An aspartate sits at the edge of a largely hydrophobic patch on the HigA family addiction module antidote protein from Desulfovibrionaceae, the target of this 94-residue minibinder. All structures and binding outcomes described here were computed, not measured.

Target sequence: MADFTPIHPGEVLLKDFIEPLEVSHDKLAADLCTSEQHMGEIITGNRSITVETAMRLASFFGTSPQFWLNMQHQYDLVVFQKNNGGNGC

Starting binder: MEKFEIFEELMKEMLKLYSRARKKLKKASEEGDEEAKEEIKSKFFYPIKKIFDELEELAKEIDEELSEEEKEYWKNRVRVLFLLKDEFYKLFNQ

Computed backbone of the complex, before any changes:
């Protein structure tokens, strides 16, 4: 199956924030009030960024919460549109 | 391909400068030091803006070279760039 490749905000978190800023995964998971496993699922695109996570990411990295939520919203829309052609319900 | 790698490297450099500016501005605000805030803004604004200008130009060049299939991913990446630019202006226009 050809993957339509929308960018999950977890990819942005990893490539644009964690790696360039050399953020400790342990410290970030603690500040997000989550496990490293849960954070890893976000980073791999297997878990959505919730409002709570977006607020904590905004505080940690100094963005707005909307930065993270807008990316998650766009990702969800693209995924829904890719599924729209074949799914009744 | 080489342009895409340059784009990603410039993104990383911009985010490093942005992070430094943000940390310094946060400290100055906590201390109520308006003179330091203005000094930090003057030091960091144009270097970061210059990188955004380079990223935007490079994004157009890359777009012109891509197939229709490749353009979908690229449009999403460019959207991230513009979302980051919005965050940059929010920080410096406070």
């Amino acid at each position: 199956m050809a993957d339509f490749t929308p960018i999950h905000p977890g990819e942005v978190l990893l490539k644009d924030f964690i790696e360039p800023l050399e953020v400790s995964h342990d410290k970030l998971a603690a500040d997000l009030c989550t496990s490293e496993q849960h954070m890893g699922e976000i980073i791999t695109g297997n878990r959505s960024i919730t409002v709570e996570t977006a607020m904590r990411l905004a505080s940690f990295f100094g963005t707005s919460p909307q930065f993270w939520l807008n990316m998650q919203h766009q990702y969800d829309l693209v995924v829904f549109q890719k599924n729209n052609g074949g799914n009744g319900c | 391909m080489e342009k895409f790698e340059i784009f990603e490297e410039l993104m990383k450099e911009m985010l490093k400068l942005y992070s430094r500016a943000r940390k310094k501005l946060k400290k100055a605000s906590e201390e109520g030091d308006e003179e330091a805030k203005e000094e930090i803004k003057s030091k960091f604004f144009y270097p970061i803006k210059k990188i955004f200008d380079e990223l935007e130009e490079l994004a157009k060049e890359i777009d012109e070279e891509l197939s229709e299939e490749e353009k979908e991913y690229w449009k999403n990446r460019v959207r991230v760039l513009f979302l980051l630019k919005d965050e940059f202006y929010k920080l410096f226009n406070q």

Binder helices 1 and 3 both reached that aspartate, target D16, with helix 3 also covering target I7, V12, F17 and F67. Each design was compared with the baseline, the best binder up to that point.

## Design 1: positions 77 and 90

Swapping R to K at position 77 and K to A at position 90 was predicted to be highly detrimental to binding. On helix 3, K77 kept the salt bridge to target D16 but lost arginine's contact with target I7, while A90 gave up a glancing touch on target S64. Binder Y18 also lost its hydrogen bond to target G62. Charge alone may not replace arginine, though neither swap was tested alone.

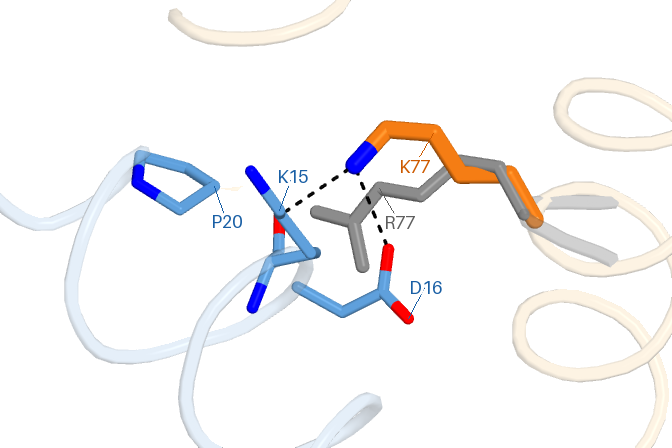
R to K at position 77 near target K15, D16 and P20, with the old binder overlaid on the new pose (old side chain gray, new orange, target blue). Each close-up shows one of several predicted models, with close polar atoms joined by dashes; the text counts only contacts that most of the models share.

## Design 2: positions 80 and 84

With V to T at position 80 and L to F at position 84, the binder was predicted to bind far more loosely. T80 still met target V12, and F84 added target D16 to leucine's partners, target F17 and F67. A hydroxyl in a greasy spot, an oversized ring, or both may have been responsible.

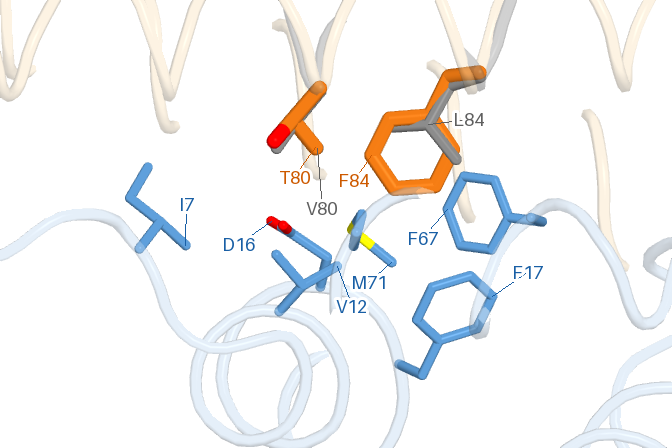
V to T at position 80 and L to F at position 84, near target V12, D16, F17 and F67.

## Design 3: positions 77 and 83

When R to K at position 77 and L to F at position 83 were introduced, computed binding declined sharply. Binder R77 had engaged target I7 and D16, and L83 had rested on target F67. The variant could not be placed reliably, so its contacts offered no explanation.

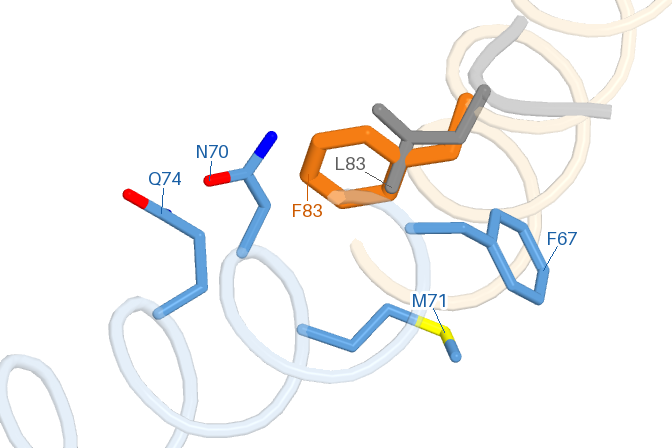
L to F at position 83, near target F67, N70, M71 and Q74.

## Design 4: position 76

N to D at position 76 made for a better predicted binder, which replaced the starting sequence as the baseline. Asparagine had only leaned on target I7. Aspartate kept that contact, hydrogen-bonded to the I7 backbone and reached target F4. A fuller grip on this loop plausibly outweighed the loss of binder R22's hydrogen bond to target F61.

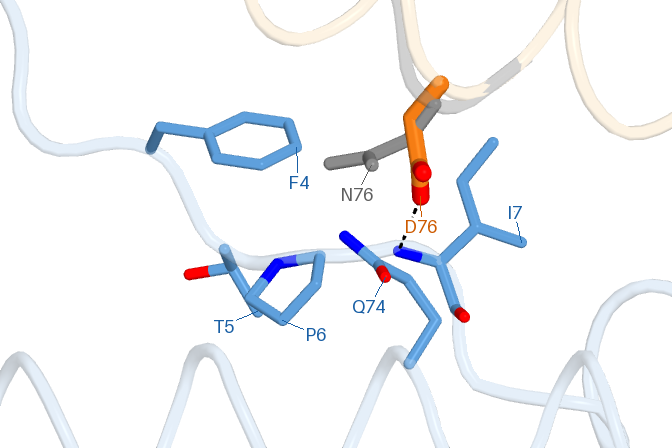
N to D at position 76, near target F4, T5, P6 and I7.

## Design 5: position 30

With E to R at position 30, the target was expected to find the binder an essentially unchanged partner, and the baseline stayed. Neither side chain made lasting target contact from this part of helix 1, probably why reversing the charge mattered little.

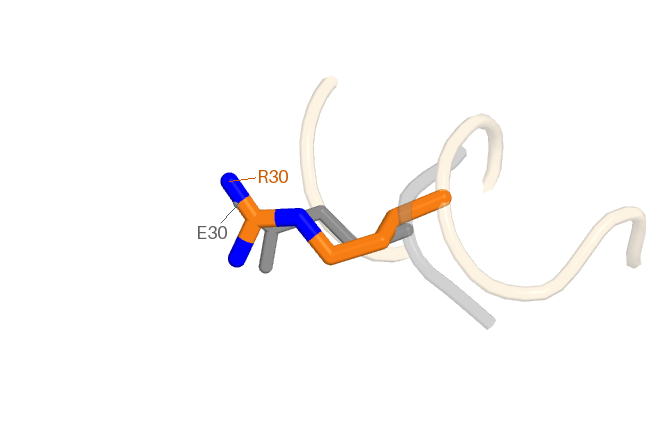
E to R at position 30, with no target residue near enough to draw.

## Design 6: position 87

The variant with E to S at position 87 underperformed the baseline in predicted binding. From helix 3, glutamate had lain against target T63, S64 and F67, hydrogen-bonding to both the backbone and side chain of S64. Serine kept only the T63 contact and the backbone bond, and was probably too short to do the rest.

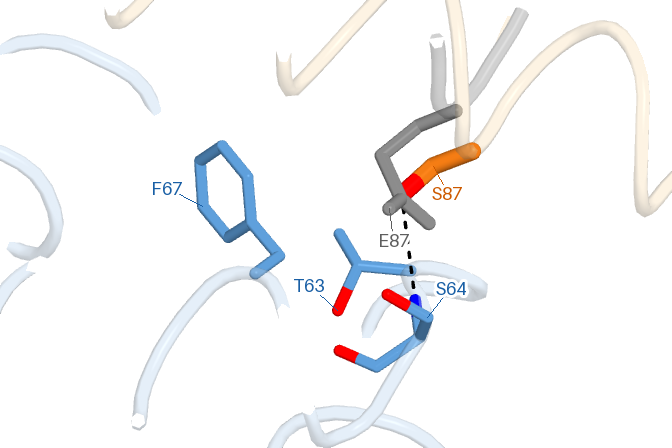
E to S at position 87, near target T63, S64 and F67.

## Design 7: positions 18 and 48

Y to F at position 18 with I to L at position 48 was about neutral for predicted binding and was not kept. Removing the tyrosine hydroxyl broke its hydrogen bond to the target G62 backbone, but binder R22 regained its bond to target F61, perhaps compensating. Position 48, on helix 2, stayed out of the interface.

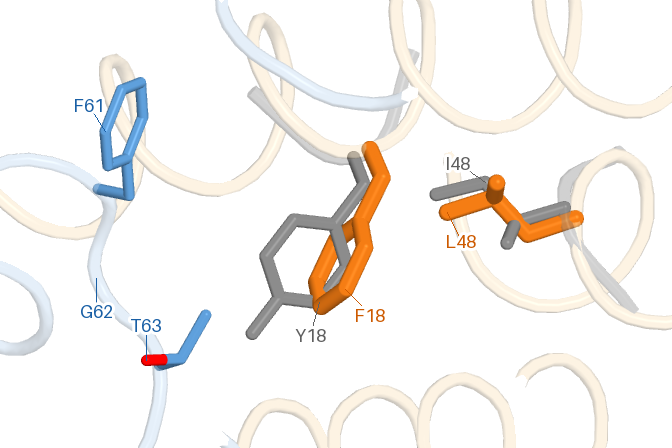
Y to F at position 18 and I to L at position 48, with target F61, G62 and T63.

## Design 8: positions 11 and 77

Once M to I at position 11 and R to I at position 77 were made, modelled binding was far looser. Binder M11 had only grazed target D16, whereas R77 had formed a salt bridge with it, which isoleucine cannot do. That loss is the likelier cause, but no reliable structure emerged to confirm it.

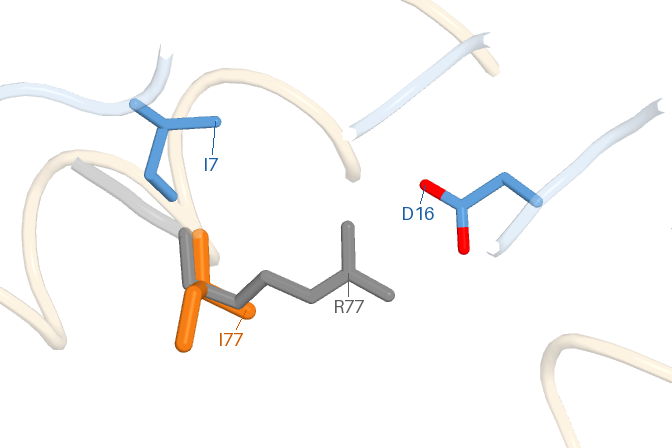
R to I at position 77, overlaid on the earlier pose, near target I7 and D16.

## Design 9: positions 12 and 73

When K to M at position 12 and Y to L at position 73 were introduced, predicted binding fell steeply. Binder M12 touched target P20 as lysine had, but L73 lost tyrosine's hold on target F4 and I7. This suggests that the loop needed the aromatic ring's reach.

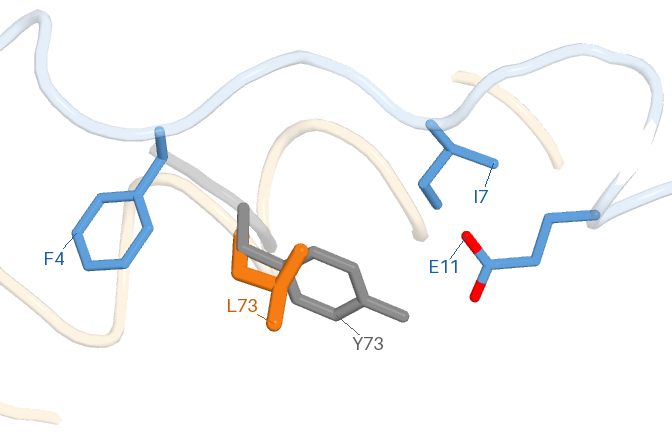
Y to L at position 73, near target F4, I7 and E11.

## Design 10: positions 72 and 80

E to G at position 72 with V to I at position 80 made for a better predicted binder, and both were carried forward. G72 gave up most of glutamate's contact with target F4. I80, larger than valine by one carbon, kept target V12 and added target I7 and M71. Better hydrophobic filling is a plausible reason, although the swaps were not separated.

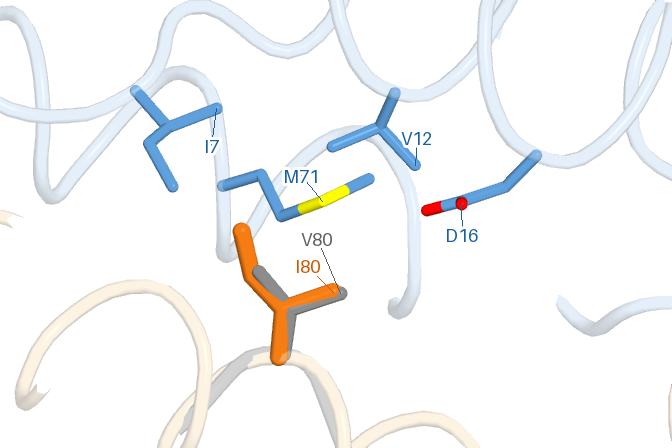
V to I at position 80, near target I7, V12 and M71.

## Design 11: position 15

L to A at position 15 was expected to leave the target a much unchanged partner, and was not kept. On helix 1, leucine had covered target D16 and F17, while alanine met target P20 instead. Binder F88 picked up target F17 and binder Y73 hydrogen-bonded to target E11, possibly offsetting the loss.

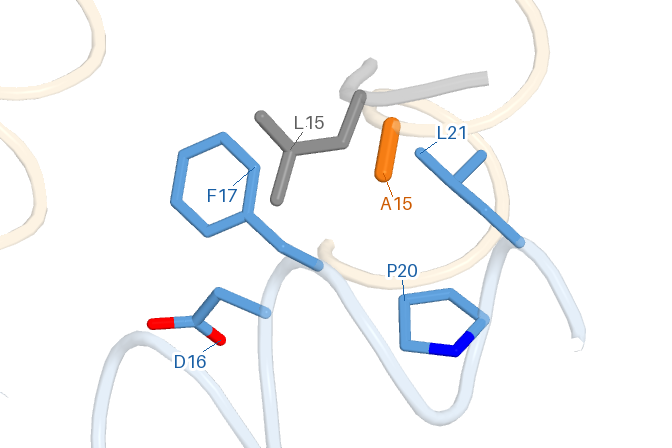
L to A at position 15, near target D16, F17 and P20.

## Design 12: positions 79 and 84

The variant with R to E at position 79 and L to F at position 84 greatly underperformed the baseline in computed binding. E79 lost most of arginine's contact with target Q74. F84 spread onto target V12 and D16, and binder L15 lost target F17, as in design 2, hinting that the ring crowded its neighbors.

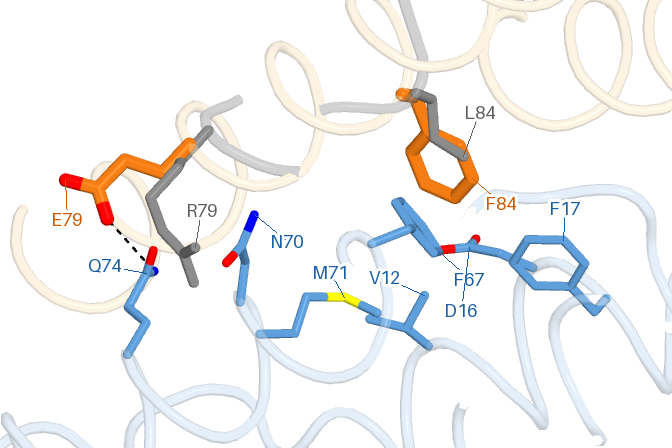
R to E at position 79 and L to F at position 84, near target V12, D16, F17, F67 and Q74.

## Design 13: positions 22 and 83

R to A at position 22 with L to M at position 83 was beneficial for predicted binding, giving a new baseline. Arginine had rested on target G62, which A22 only brushed. M83 kept target F67 and added target M71, while binder K16 gained target L21. Flexible methionine may have fitted this hydrophobic surface better, though either swap could have contributed.

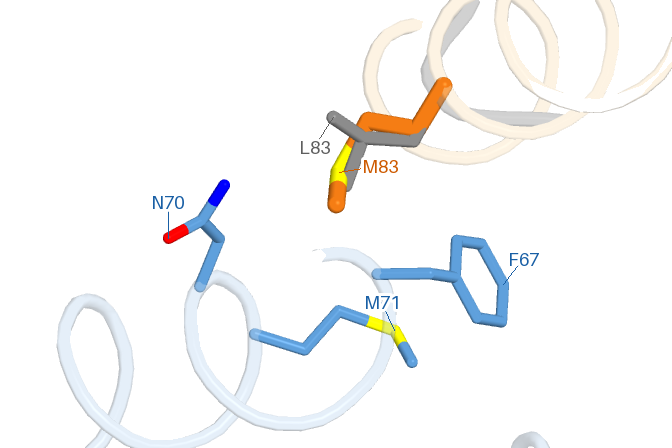
L to M at position 83, near target F67, N70 and M71.

## Design 14: position 15

With L to T at position 15, the binder was predicted to bind about as before, so leucine stayed. Threonine preserved the contacts with target D16 and F17 and hydrogen-bonded to the D16 backbone. Taken with the alanine result, this suggested a tolerant position where an extra bond added little.

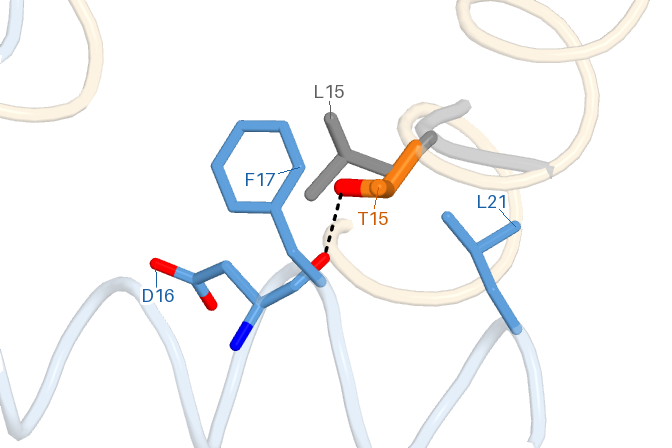
L to T at position 15, near target D16, F17 and L21.

## Design 15: positions 43 and 76

When K to E at position 43 and D to Q at position 76 were introduced, modelled binding held roughly steady, and neither was kept. Position 43, on helix 2, never settled against the target. Q76 retained target F4, P6 and I7 and bonded to the backbone of target T5 as well as I7, although binder R77 lost I7. A negative charge seemed unnecessary at 76.

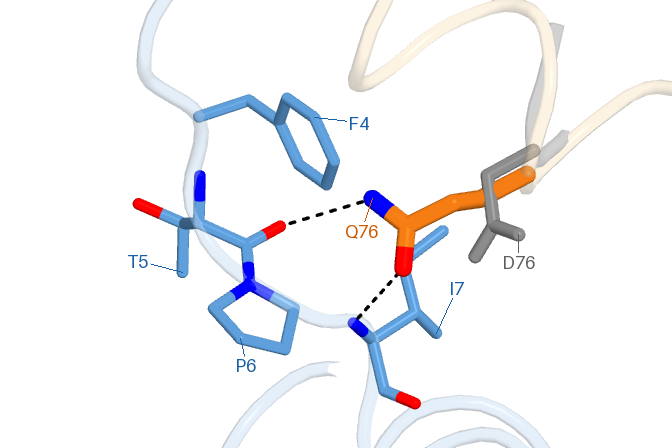
D to Q at position 76, near target F4, T5, P6 and I7.

## Design 16: position 84

L to R at position 84 made for a far worse predicted binder. Arginine still lay against target F17 and F67, but placing a charge beside those rings probably cost it water without supplying a partner. Binder K16 and R79 also lost target L21 and Q74, respectively.

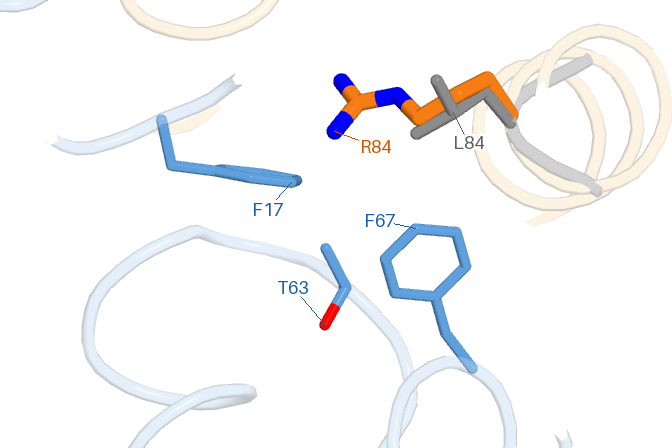
L to R at position 84, near target F17, T63 and F67.

## Design 17: positions 11 and 91

With M to R at position 11 and L to S at position 91, the target was expected to find the binder a far looser partner. Binder R11 gained a salt bridge to target D16 and a hydrogen bond to the target K15 backbone, while S91, like leucine, skimmed target G62. However, binder L15 lost target F17 and binder Y18 lost its bond to G62, so the gains may have come at the cost of helix 1's fit.

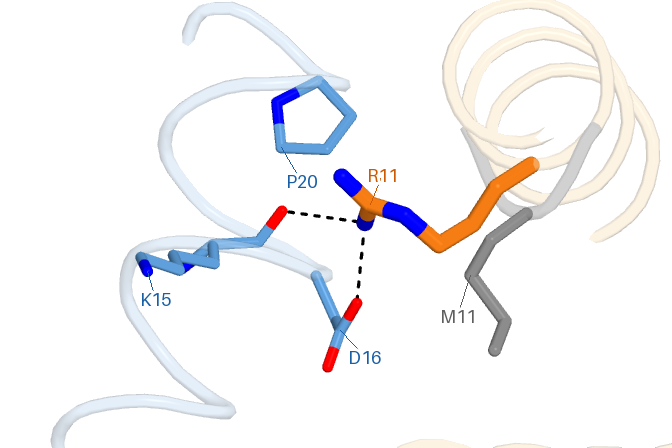
M to R at position 11, near target K15, D16 and P20.

## Design 18: position 76

The variant with D to M at position 76 paralleled the baseline in predicted binding, so aspartate stayed. Methionine kept target F4 and I7, traded target P6 for Q74 and lost the backbone hydrogen bond. New bonds from binder G72 and Y73 to target T5 may have compensated.

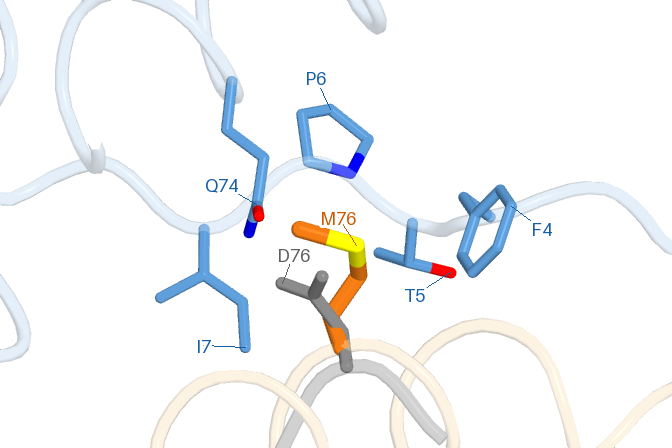
D to M at position 76, near target F4, T5, I7 and Q74.

## Design 19: positions 84 and 87

L to F at position 84 with E to Y at position 87 was highly detrimental to predicted binding. F84 again extended to target D16, and Y87 lost glutamate's hydrogen bonds to target S64, scarcely reaching it. Either ring could have been a poor fit.

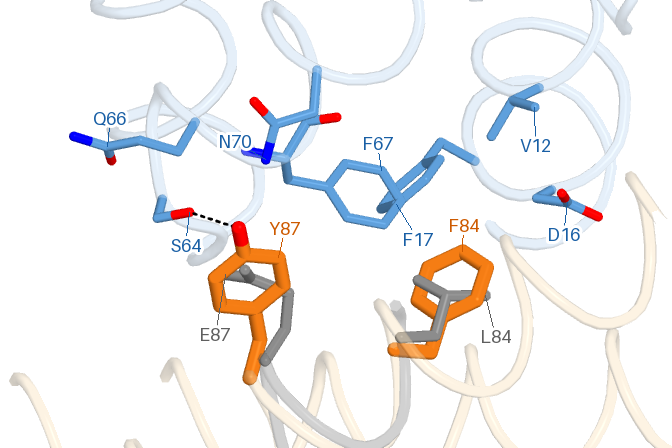
L to F at position 84 and E to Y at position 87, near target D16, F17, S64 and F67.

## What the predictions favored

Design 13 was the best overall, with far better predicted binding than the start. It carried R to A at position 22, E to G at 72, N to D at 76, V to I at 80 and L to M at 83.

Final binder: MEKFEIFEELMKEMLKLYSRAAKKLKKASEEGDEEAKEEIKSKFFYPIKKIFDELEELAKEIDEELSEEEKGYWKDRVRILFMLKDEFYKLFNQ

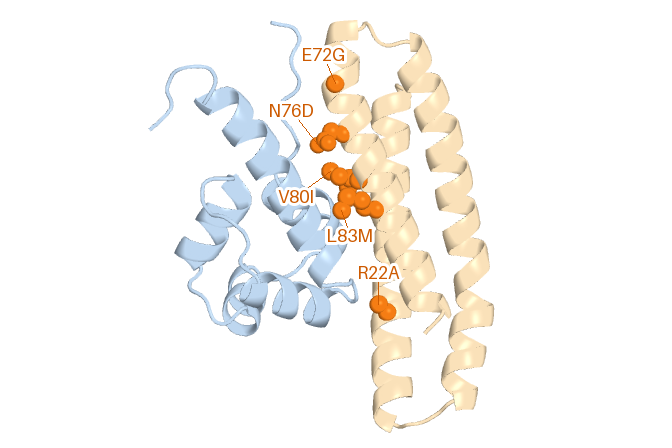
The final complex, with the target pale blue, the binder pale orange and the changed side chains as orange spheres.

The predictions favored an interface carried by binder helix 3, with nonaromatic hydrophobic side chains at its center: I80, M83 and L84 against target I7, V12, F17, F67 and M71. Around these, they favored binder R77 pairing with target D16, E87 hydrogen-bonding to target S64, and aromatic Y73 on target I7. At binder position 76, aspartate, glutamine and methionine fared similarly, and all reached target F4, which asparagine had not. Binder positions 15, 30, 43 and 48 tolerated the swaps tried.

The predictions disfavored arginine at binder position 84 and shortening E87 to serine. Every design that replaced binder R77 or Y73, or put phenylalanine at 83 or 84, was also predicted to bind far worse, though each carried a second swap.